The starting design was a nanobody against a FeoA-like domain protein from Planctomycetota, a family associated with ferrous iron transport.

Target: MMDRTLQSSFSTTGKSQMEKTNTKTLDKIQAGTAVRIAAIEAGRGLKNRLAAMGLLADVDIRVVRNDGAGQIIISVKSSKIILGRGMSHKVFVVEI

Starting nanobody: QVQLQESGGGLVQAGGSLRLSCAASGRTSSTLKYGWFRQAPGKEREFVAAVRRSSGSTYNADSVKGRFTISRDNAKNTVSLQMNSLKPEDTAVYYCAAESYVPRTGELEDYWGQGTQVTVSS

Structure prediction before any mutation:
Amino acid sequence: MMDRTLQSSFSTTGKSQMEKTNTKTLDKIQAGTAVRIAAIEAGRGLKNRLAAMGLLADVDIRVVRNDGAGQIIISVKSSKIILGRGMSHKVFVVEI
Amino acid sequence: QVQLQESGGGLVQAGGSLRLSCAASGRTSSTLKYGWFRQAPGKEREFVAAVRRSSGSTYNADSVKGRFTISRDNAKNTVSLQMNSLKPEDTAVYYCAAESYVPRTGELEDYWGQGTQVTVSS
Repeated sequence: MMDRTLQSSFSTTGKSQMEKTNTKTLDKIQAGTAVRIAAIEAGRGLKNRLAAMGLLADVDIRVVRNDGAGQIIISVKSSKIILGRGMSHKVFVVEI
Repeated sequence: QVQLQESGGGLVQAGGSLRLSCAASGRTSSTLKYGWFRQAPGKEREFVAAVRRSSGSTYNADSVKGRFTISRDNAKNTVSLQMNSLKPEDTAVYYCAAESYVPRTGELEDYWGQGTQVTVSS
């Protein structure tokens, strides 16, 4: 199965040689938005727990629900995952 | 920052094969993915193939699907493009690319090699 997200994440569709894209933390992403994980800036324990849930750099996810003050619900390959603010503010993403 | 150096380009007859290589150096541990792009004279640069650095999963453009295979070797910090069943329309300068996260700025940045010429004669 081809991973089409790899094509869309390069900023080079006939354009400049060097481009920069700012990241946001996952807790700031509105529901309905698809994002790609750029980095997880956390200690090894938390990073390993997120990895076990499928949350790794360069993985695509969709924010299903975000109330802005509490838990965030995301979708990873059709599975839904609930993250608290302690996790979501450490996950850095870019919108797709 | 990441530096990329392509090699393996050249002249080949249609139907032939060629293997491109790209040596990556610098902060490669922050690289999310590598890719190959190409640019023919008078045309815009186009996507050819990409590979995720961590998982090794790949994606090829439709125009090269079944003919080209991208791979990477994280121990050697190399990216390769095996090109089979080459056609004259594959003639282009091929560029290696990397997308990397920059912790200091919180940005994703694209890094590019100098390019290597591939010429497919009929």

Every structure and binding effect here came from a predictive model, with nothing measured at the bench. Numbering is sequential along each chain, rather than by an antibody scheme.

The nanobody's CDR3 ran alongside target residues 18 to 23, making backbone hydrogen bonds through Gly106, Leu108 and Asp110. Its Tyr101 and Leu108 rested on the target's strands around Ala38, while Glu99 formed a salt bridge with target Arg36. CDR1, CDR2 and part of the framework met the target's short helix, from Leu6 to Phe10, and Arg52 in CDR2 paired with target Asp3 and Asp58.

Each step mutated the incumbent, the best design so far, and was compared with it.

## Step 1: position 108

p.Leu108Phe ranked far worse. Leucine had nestled against target Ala38 and Val94 while its backbone bonded to target Thr21. The variant could not be placed reliably, suggesting that the site was too tight for an aromatic ring.

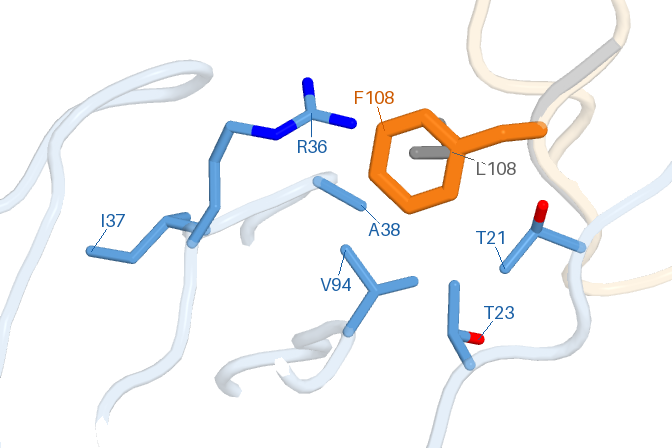
p.Leu108Phe overlaid on the earlier pose near target Thr21, Ala38 and Val94, with the old side chain gray, the new one orange and target residues blue. Only one of the repeated predictions is pictured each time, with dashes for its possible hydrogen bonds; some don't hold up in repeat predictions, and the text doesn't count them.

## Step 2: positions 32, 58 and 108

Together, p.Leu32Gln, p.Thr58Ser and p.Leu108Gln were computed to be highly unfavorable. Both leucines had touched target Ala38, whereas the nanobody's Thr58 had no consistent partner. No dependable pose emerged, plausibly because polar amides replaced two hydrophobic contacts at once.

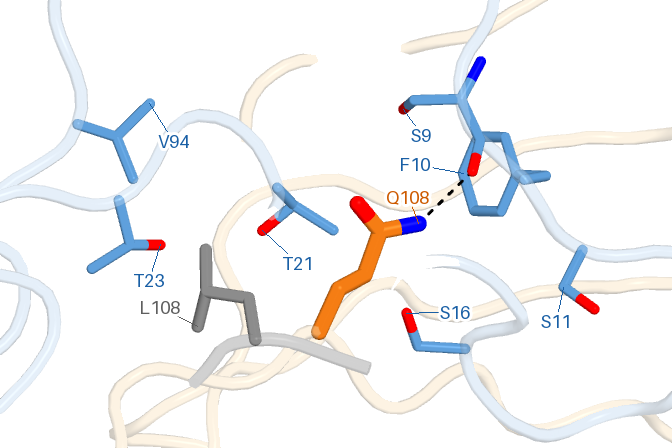
p.Leu108Gln with target Thr21, Thr23 and Val94.

## Step 3: position 106

p.Gly106Gln was predicted to strengthen binding greatly and became the incumbent. Glutamine kept glycine's backbone hydrogen bonds to target Thr23 and added packing against target Phe92. The gain probably came from covering aromatic surface that glycine, with no side chain, could not reach.

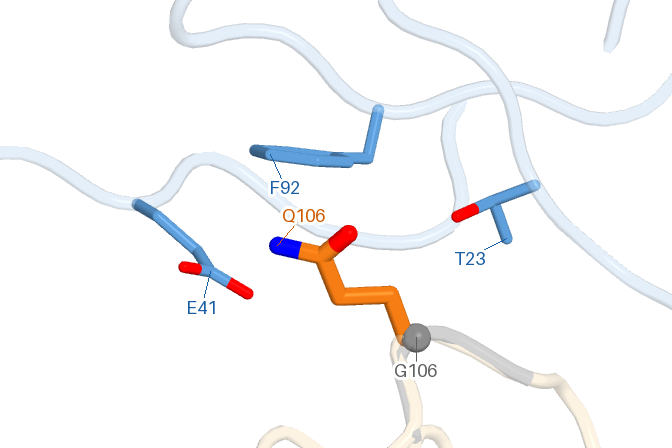
p.Gly106Gln beside target Thr23, Glu41 and Phe92.

## Step 4: position 33

p.Lys33His was predicted to destabilize the complex severely. In the incumbent, lysine lay along target Leu6 and Phe10, hydrogen-bonded to target Ser9 and made a salt bridge with target Asp58. Histidine, shorter and mostly neutral, presumably could not do all those jobs, and its pose was uncertain.

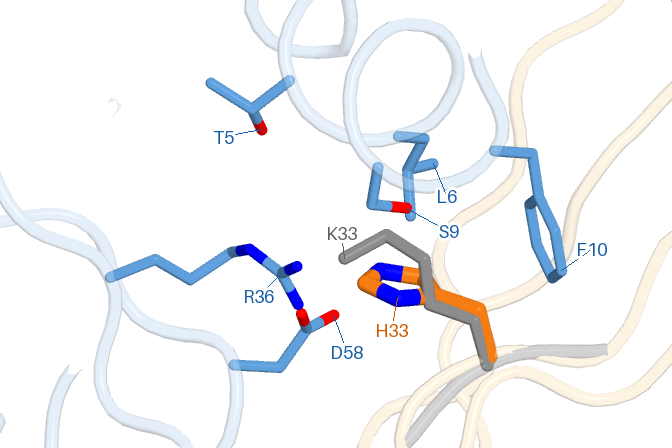
p.Lys33His overlaid on the earlier pose among target Leu6, Ser9, Phe10 and Asp58.

## Step 5: positions 52, 98 and 99

The combination of p.Arg52Asp, p.Ala98Gly and p.Glu99Met ranked much worse. Arg52 and Glu99 had formed salt bridges with target Asp58 and Arg36, respectively, while Ala98 only grazed target Phe10. Removing both pairings and putting an acid near another acid may explain why no convincing complex was found.

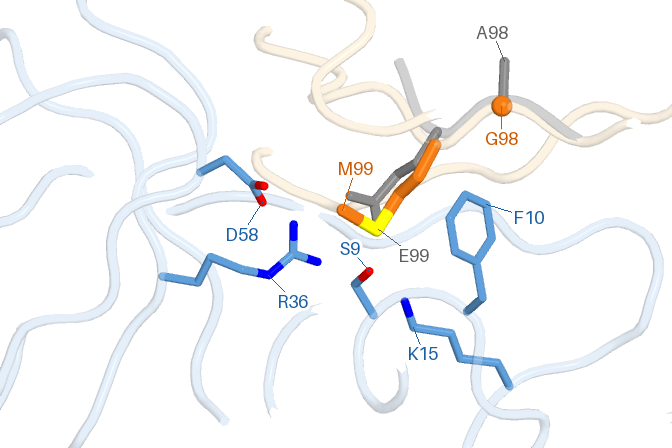
p.Glu99Met and p.Ala98Gly overlaid on the earlier pose near target Phe10, Arg36 and Asp58.

## Step 6: positions 32, 50 and 110

p.Leu32Ala, p.Ala50Trp and p.Asp110Asn were predicted to be very harmful as a set, leaving the pose unresolved. Alanine shortened the side chain that had touched target Ala38, and tryptophan may have crowded target Leu6. Asp110 had bonded to target Glu19 through its backbone, which asparagine could in principle also do.

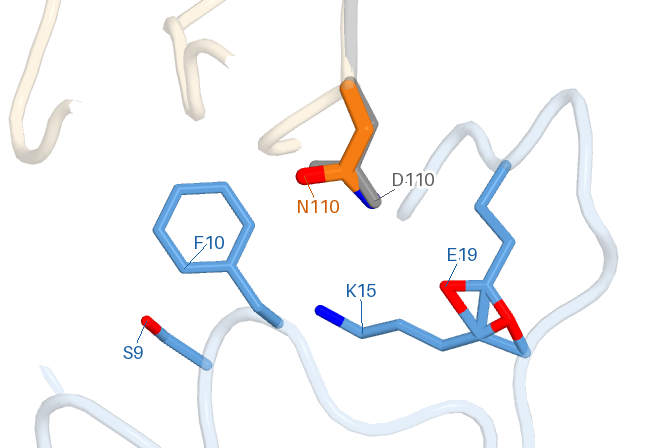
p.Asp110Asn overlaid on the earlier pose near target Phe10 and Glu19.

## Step 7: positions 101 and 110

p.Tyr101Phe with p.Asp110Met was predicted to stabilize the complex, and both were carried forward. Phe101 gave up tyrosine's hydrogen bond to target Glu41 but kept its packing and also reached target Phe92. Met110 retained the backbone bond to target Glu19 and packed against that residue and target Phe10.

Elsewhere, Trp112 gained a hydrogen bond to target Glu19, while Glu109 lost its salt bridge to target Lys20 and Phe47 left target Gln7. Extra hydrophobic contact seemed to outweigh these losses, though neither mutation could be credited alone.

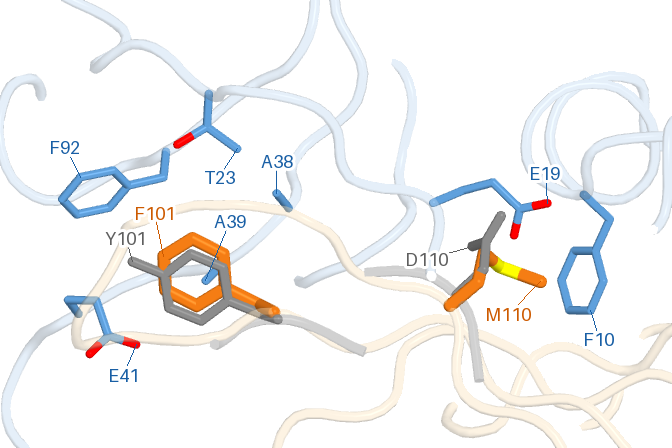
p.Tyr101Phe and p.Asp110Met with target Phe10, Glu19, Glu41 and Phe92.

## Step 8: positions 108 and 109

Pairing p.Leu108Phe with p.Glu109Tyr was predicted to weaken binding sharply. The phenylalanine abandoned target Ala38 and Val94 for target Thr23, Lys24 and Phe92, and Leu32 lost packing too. Tyr109 spread over target Met18, Glu19 and Lys20, which evidently did not compensate. As in step 1, the ring seemed not to fit leucine's site.

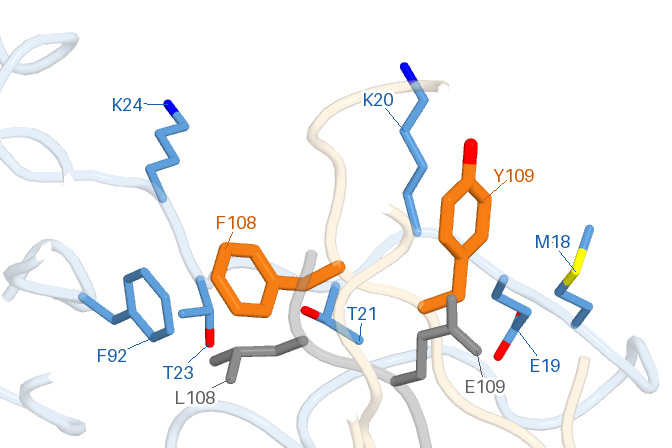
p.Leu108Phe and p.Glu109Tyr with target Met18, Lys20, Thr23 and Phe92.

## Step 9: positions 52, 59 and 107

p.Arg52Gln, p.Tyr59Asp and p.Glu107Thr ranked better, giving a new incumbent with all three. Gln52 lost arginine's salt bridges but hydrogen-bonded to both the side chain and backbone of target Asp58, and packed on target Leu6. Asp59 traded some of tyrosine's packing for hydrogen bonds to target Thr5 and the backbone of target Gln7.

Aspartate often suits the start of a helix, where backbone NH groups lack partners, and may have helped that way here. Thr107 simply kept the packing on target Lys20 and Thr21, and Phe47 regained target Gln7. The individual contributions were not separated.

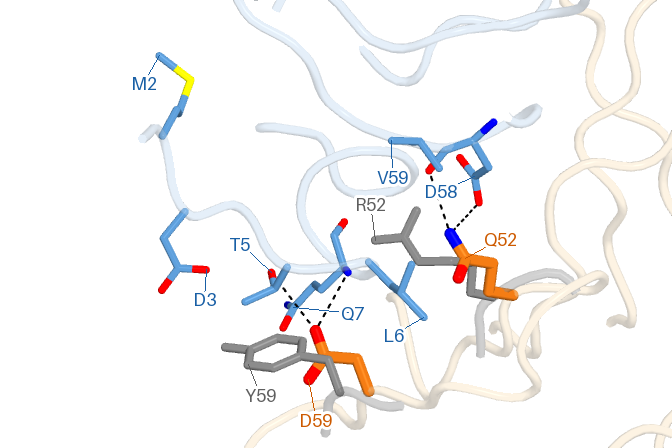
p.Arg52Gln and p.Tyr59Asp with target Thr5, Leu6, Gln7 and Asp58.

## Step 10: positions 59, 99 and 106

p.Asp59Tyr, p.Glu99Ser and p.Gln106Leu were computed to be strongly unfavorable. Tyr59 dropped the bonds to target Thr5 and the Gln7 backbone, and Ser99 touched target Phe10 instead of pairing with target Arg36. Leu106 preserved glutamine's contacts, so the other two mutations were the likelier causes.

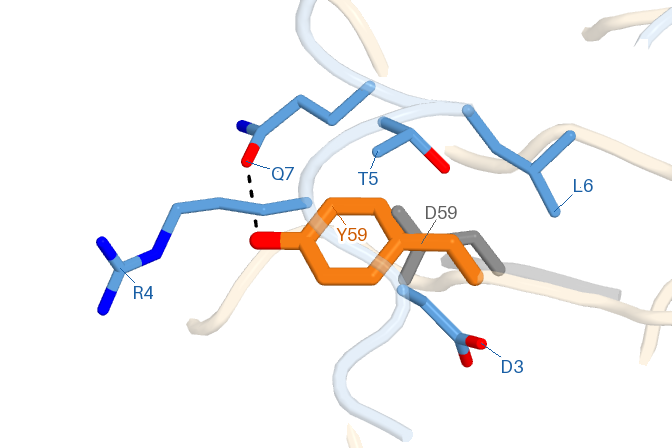
p.Asp59Tyr beside target Asp3, Thr5, Leu6 and Gln7.

## Step 11: positions 33, 58 and 106

With p.Lys33Ser, p.Thr58Tyr and p.Gln106Thr, the design ranked far worse and had no trustworthy pose. Serine lacked lysine's reach and charge, a sufficient suspect given step 4. Threonine may also have fallen short of target Phe92, while tyrosine added bulk where the nanobody had only brushed target Leu6.

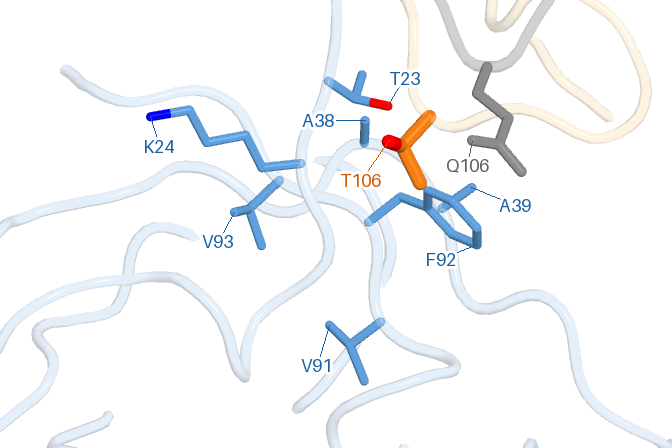
p.Gln106Thr overlaid on the earlier pose near target Thr23 and Phe92.

## Step 12: positions 99, 101 and 110

p.Glu99Leu, p.Phe101Tyr and p.Met110Asp were predicted to destabilize the complex substantially. Leu99 exchanged the salt bridge with target Arg36 for contact with target Phe10. The other two reversed step 7: Tyr101 recovered its bond to target Glu41 but lost target Phe92, and Asp110 made only glancing contacts. All three could have contributed.

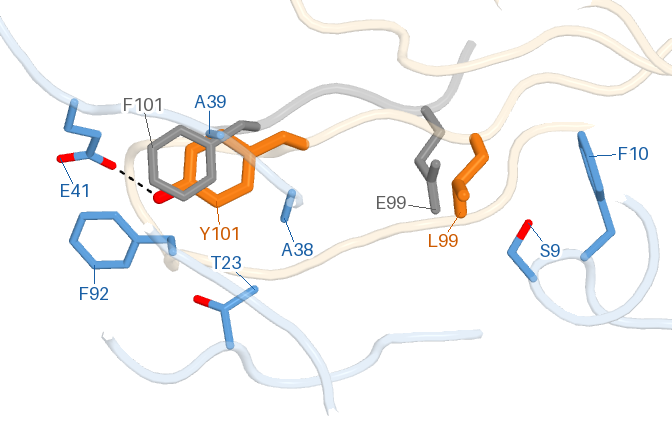
p.Phe101Tyr and p.Glu99Leu with target Phe10, Glu41 and Phe92.

## Step 13: position 108

p.Leu108Ile ranked worse. Isoleucine kept the backbone bond to target Thr21 and the contact with target Ala38, but touched target Thr23 instead of Val94. The Lys33 bond to target Ser9 and the Glu99 salt bridge also disappeared. Since these residues are isomers, shape apparently mattered beyond hydrophobicity.

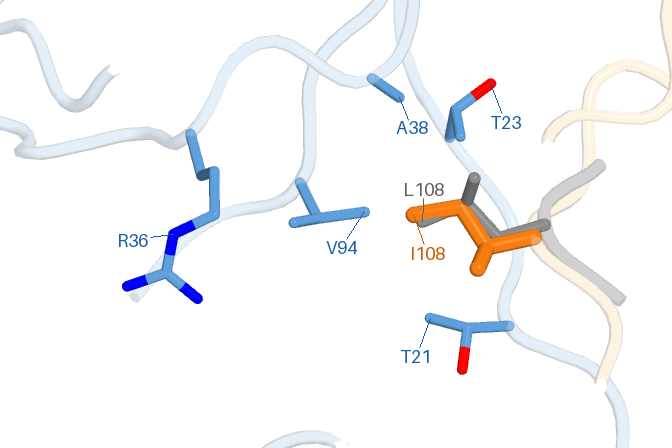
p.Leu108Ile with target Thr21, Thr23, Ala38 and Val94.

## Step 14: positions 33, 52 and 110

Combining p.Lys33Asn, p.Gln52Leu and p.Met110Asp was predicted to be very harmful, and the binding mode became uncertain. The first two removed the charge and the amide that had engaged target Asp58, while the third removed methionine's cover over target Phe10. Leaving that target carboxylate without its partners was probably costly.

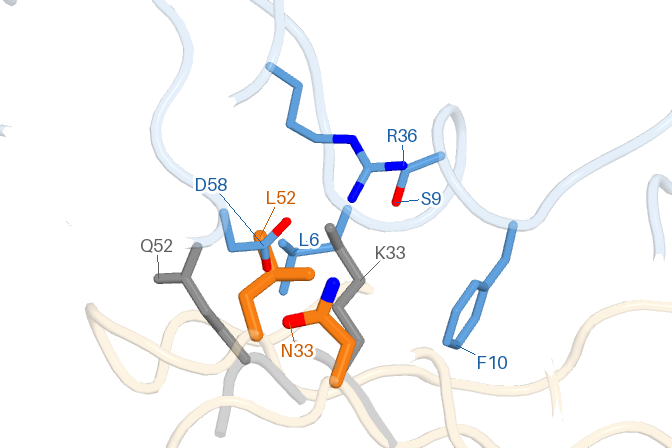
p.Lys33Asn and p.Gln52Leu overlaid on the earlier pose near target Leu6, Ser9 and Asp58.

## Step 15: positions 34 and 101

p.Tyr34Val plus p.Phe101Val was predicted to weaken binding greatly. Phe101 had spanned target Thr23, Ala38, Ala39, Glu41 and Phe92, a patch probably too broad for valine. Tyr34 scarcely reached target Phe10, though it may have supported the nanobody's own fold. No reliable pose was obtained.

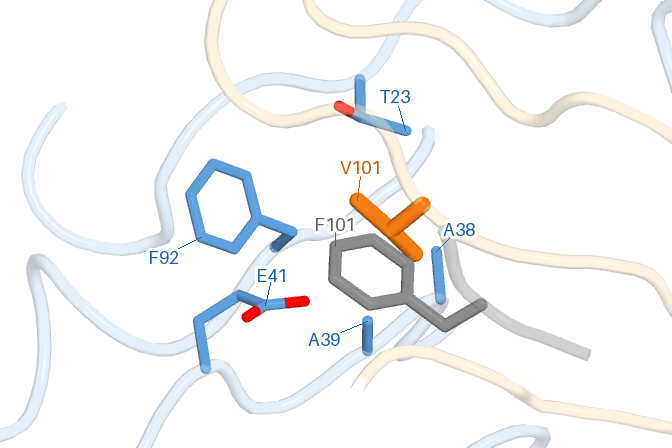
p.Phe101Val with target Thr23, Ala38, Ala39, Glu41 and Phe92.

## Step 16: positions 99, 107 and 109

p.Glu99Tyr, p.Thr107Asn and p.Glu109Arg together ranked far worse. The pose shifted, with Tyr99 bonding to target Thr21 instead of pairing with target Arg36, and Asn107 only skimming the surface. Arg109 put a positive charge beside target Lys20, a likely source of repulsion. Lys33 and Gln52 also lost hydrogen bonds.

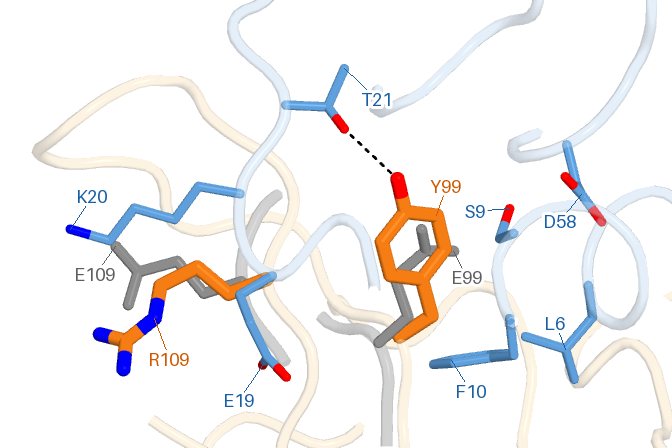
p.Glu99Tyr and p.Glu109Arg with target Phe10, Lys20 and Thr21.

## Step 17: positions 32, 35 and 59

p.Leu32His, p.Gly35His and p.Asp59Phe were computed to be markedly unfavorable. His32 bonded to target Asp58 but left target Ala38, and Phe59 could not make aspartate's hydrogen bonds. His35 pressed on target Ser8, while Lys33 and Phe37 both lost target Phe10. The added bulk may have displaced the target's helix, and new bonds from Glu99 to target Ser8 and Ser9 did not make up for it.

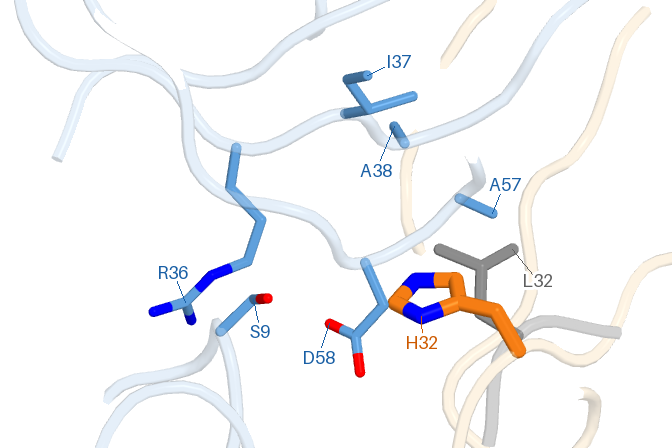
p.Leu32His with target Ala38, Ala57 and Asp58.

The best design overall came from step 9, carrying p.Arg52Gln, p.Tyr59Asp, p.Tyr101Phe, p.Gly106Gln, p.Glu107Thr and p.Asp110Met. It ranked far better than the start, and its interface was predicted with confidence.

Final nanobody: QVQLQESGGGLVQAGGSLRLSCAASGRTSSTLKYGWFRQAPGKEREFVAAVQRSSGSTDNADSVKGRFTISRDNAKNTVSLQMNSLKPEDTAVYYCAAESFVPRTQTLEMYWGQGTQVTVSS

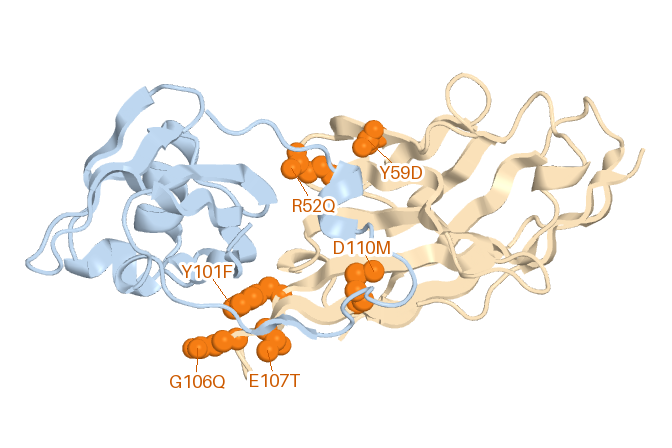
The whole final complex, with the target pale blue, the nanobody pale orange and side chains that differ from the start as orange spheres.

For this target, the predictions favored a CDR3 backbone bonded to target Glu19, Thr21 and Thr23, with well-fitted side chains alongside. Single mutations gave the clearest evidence: leucine at 108 against target Ala38 and Val94, a side chain such as glutamine at 106 reaching target Phe92, and lysine at 33 between the target's helix and its Asp58.

Grouped mutations gave more tentative support to hydrophobic Leu32, Phe101 and Met110, to hydrogen-bonding Gln52 and Asp59, and to an acid at 99 facing target Arg36. The predictions argued against aromatic or beta-branched residues at 108 and shorter, uncharged ones at 33. Less firmly, they disfavored losing the Glu99 salt bridge, adding bulk at 35 or 50 beside the target's helix, and placing positive charge next to target Lys20.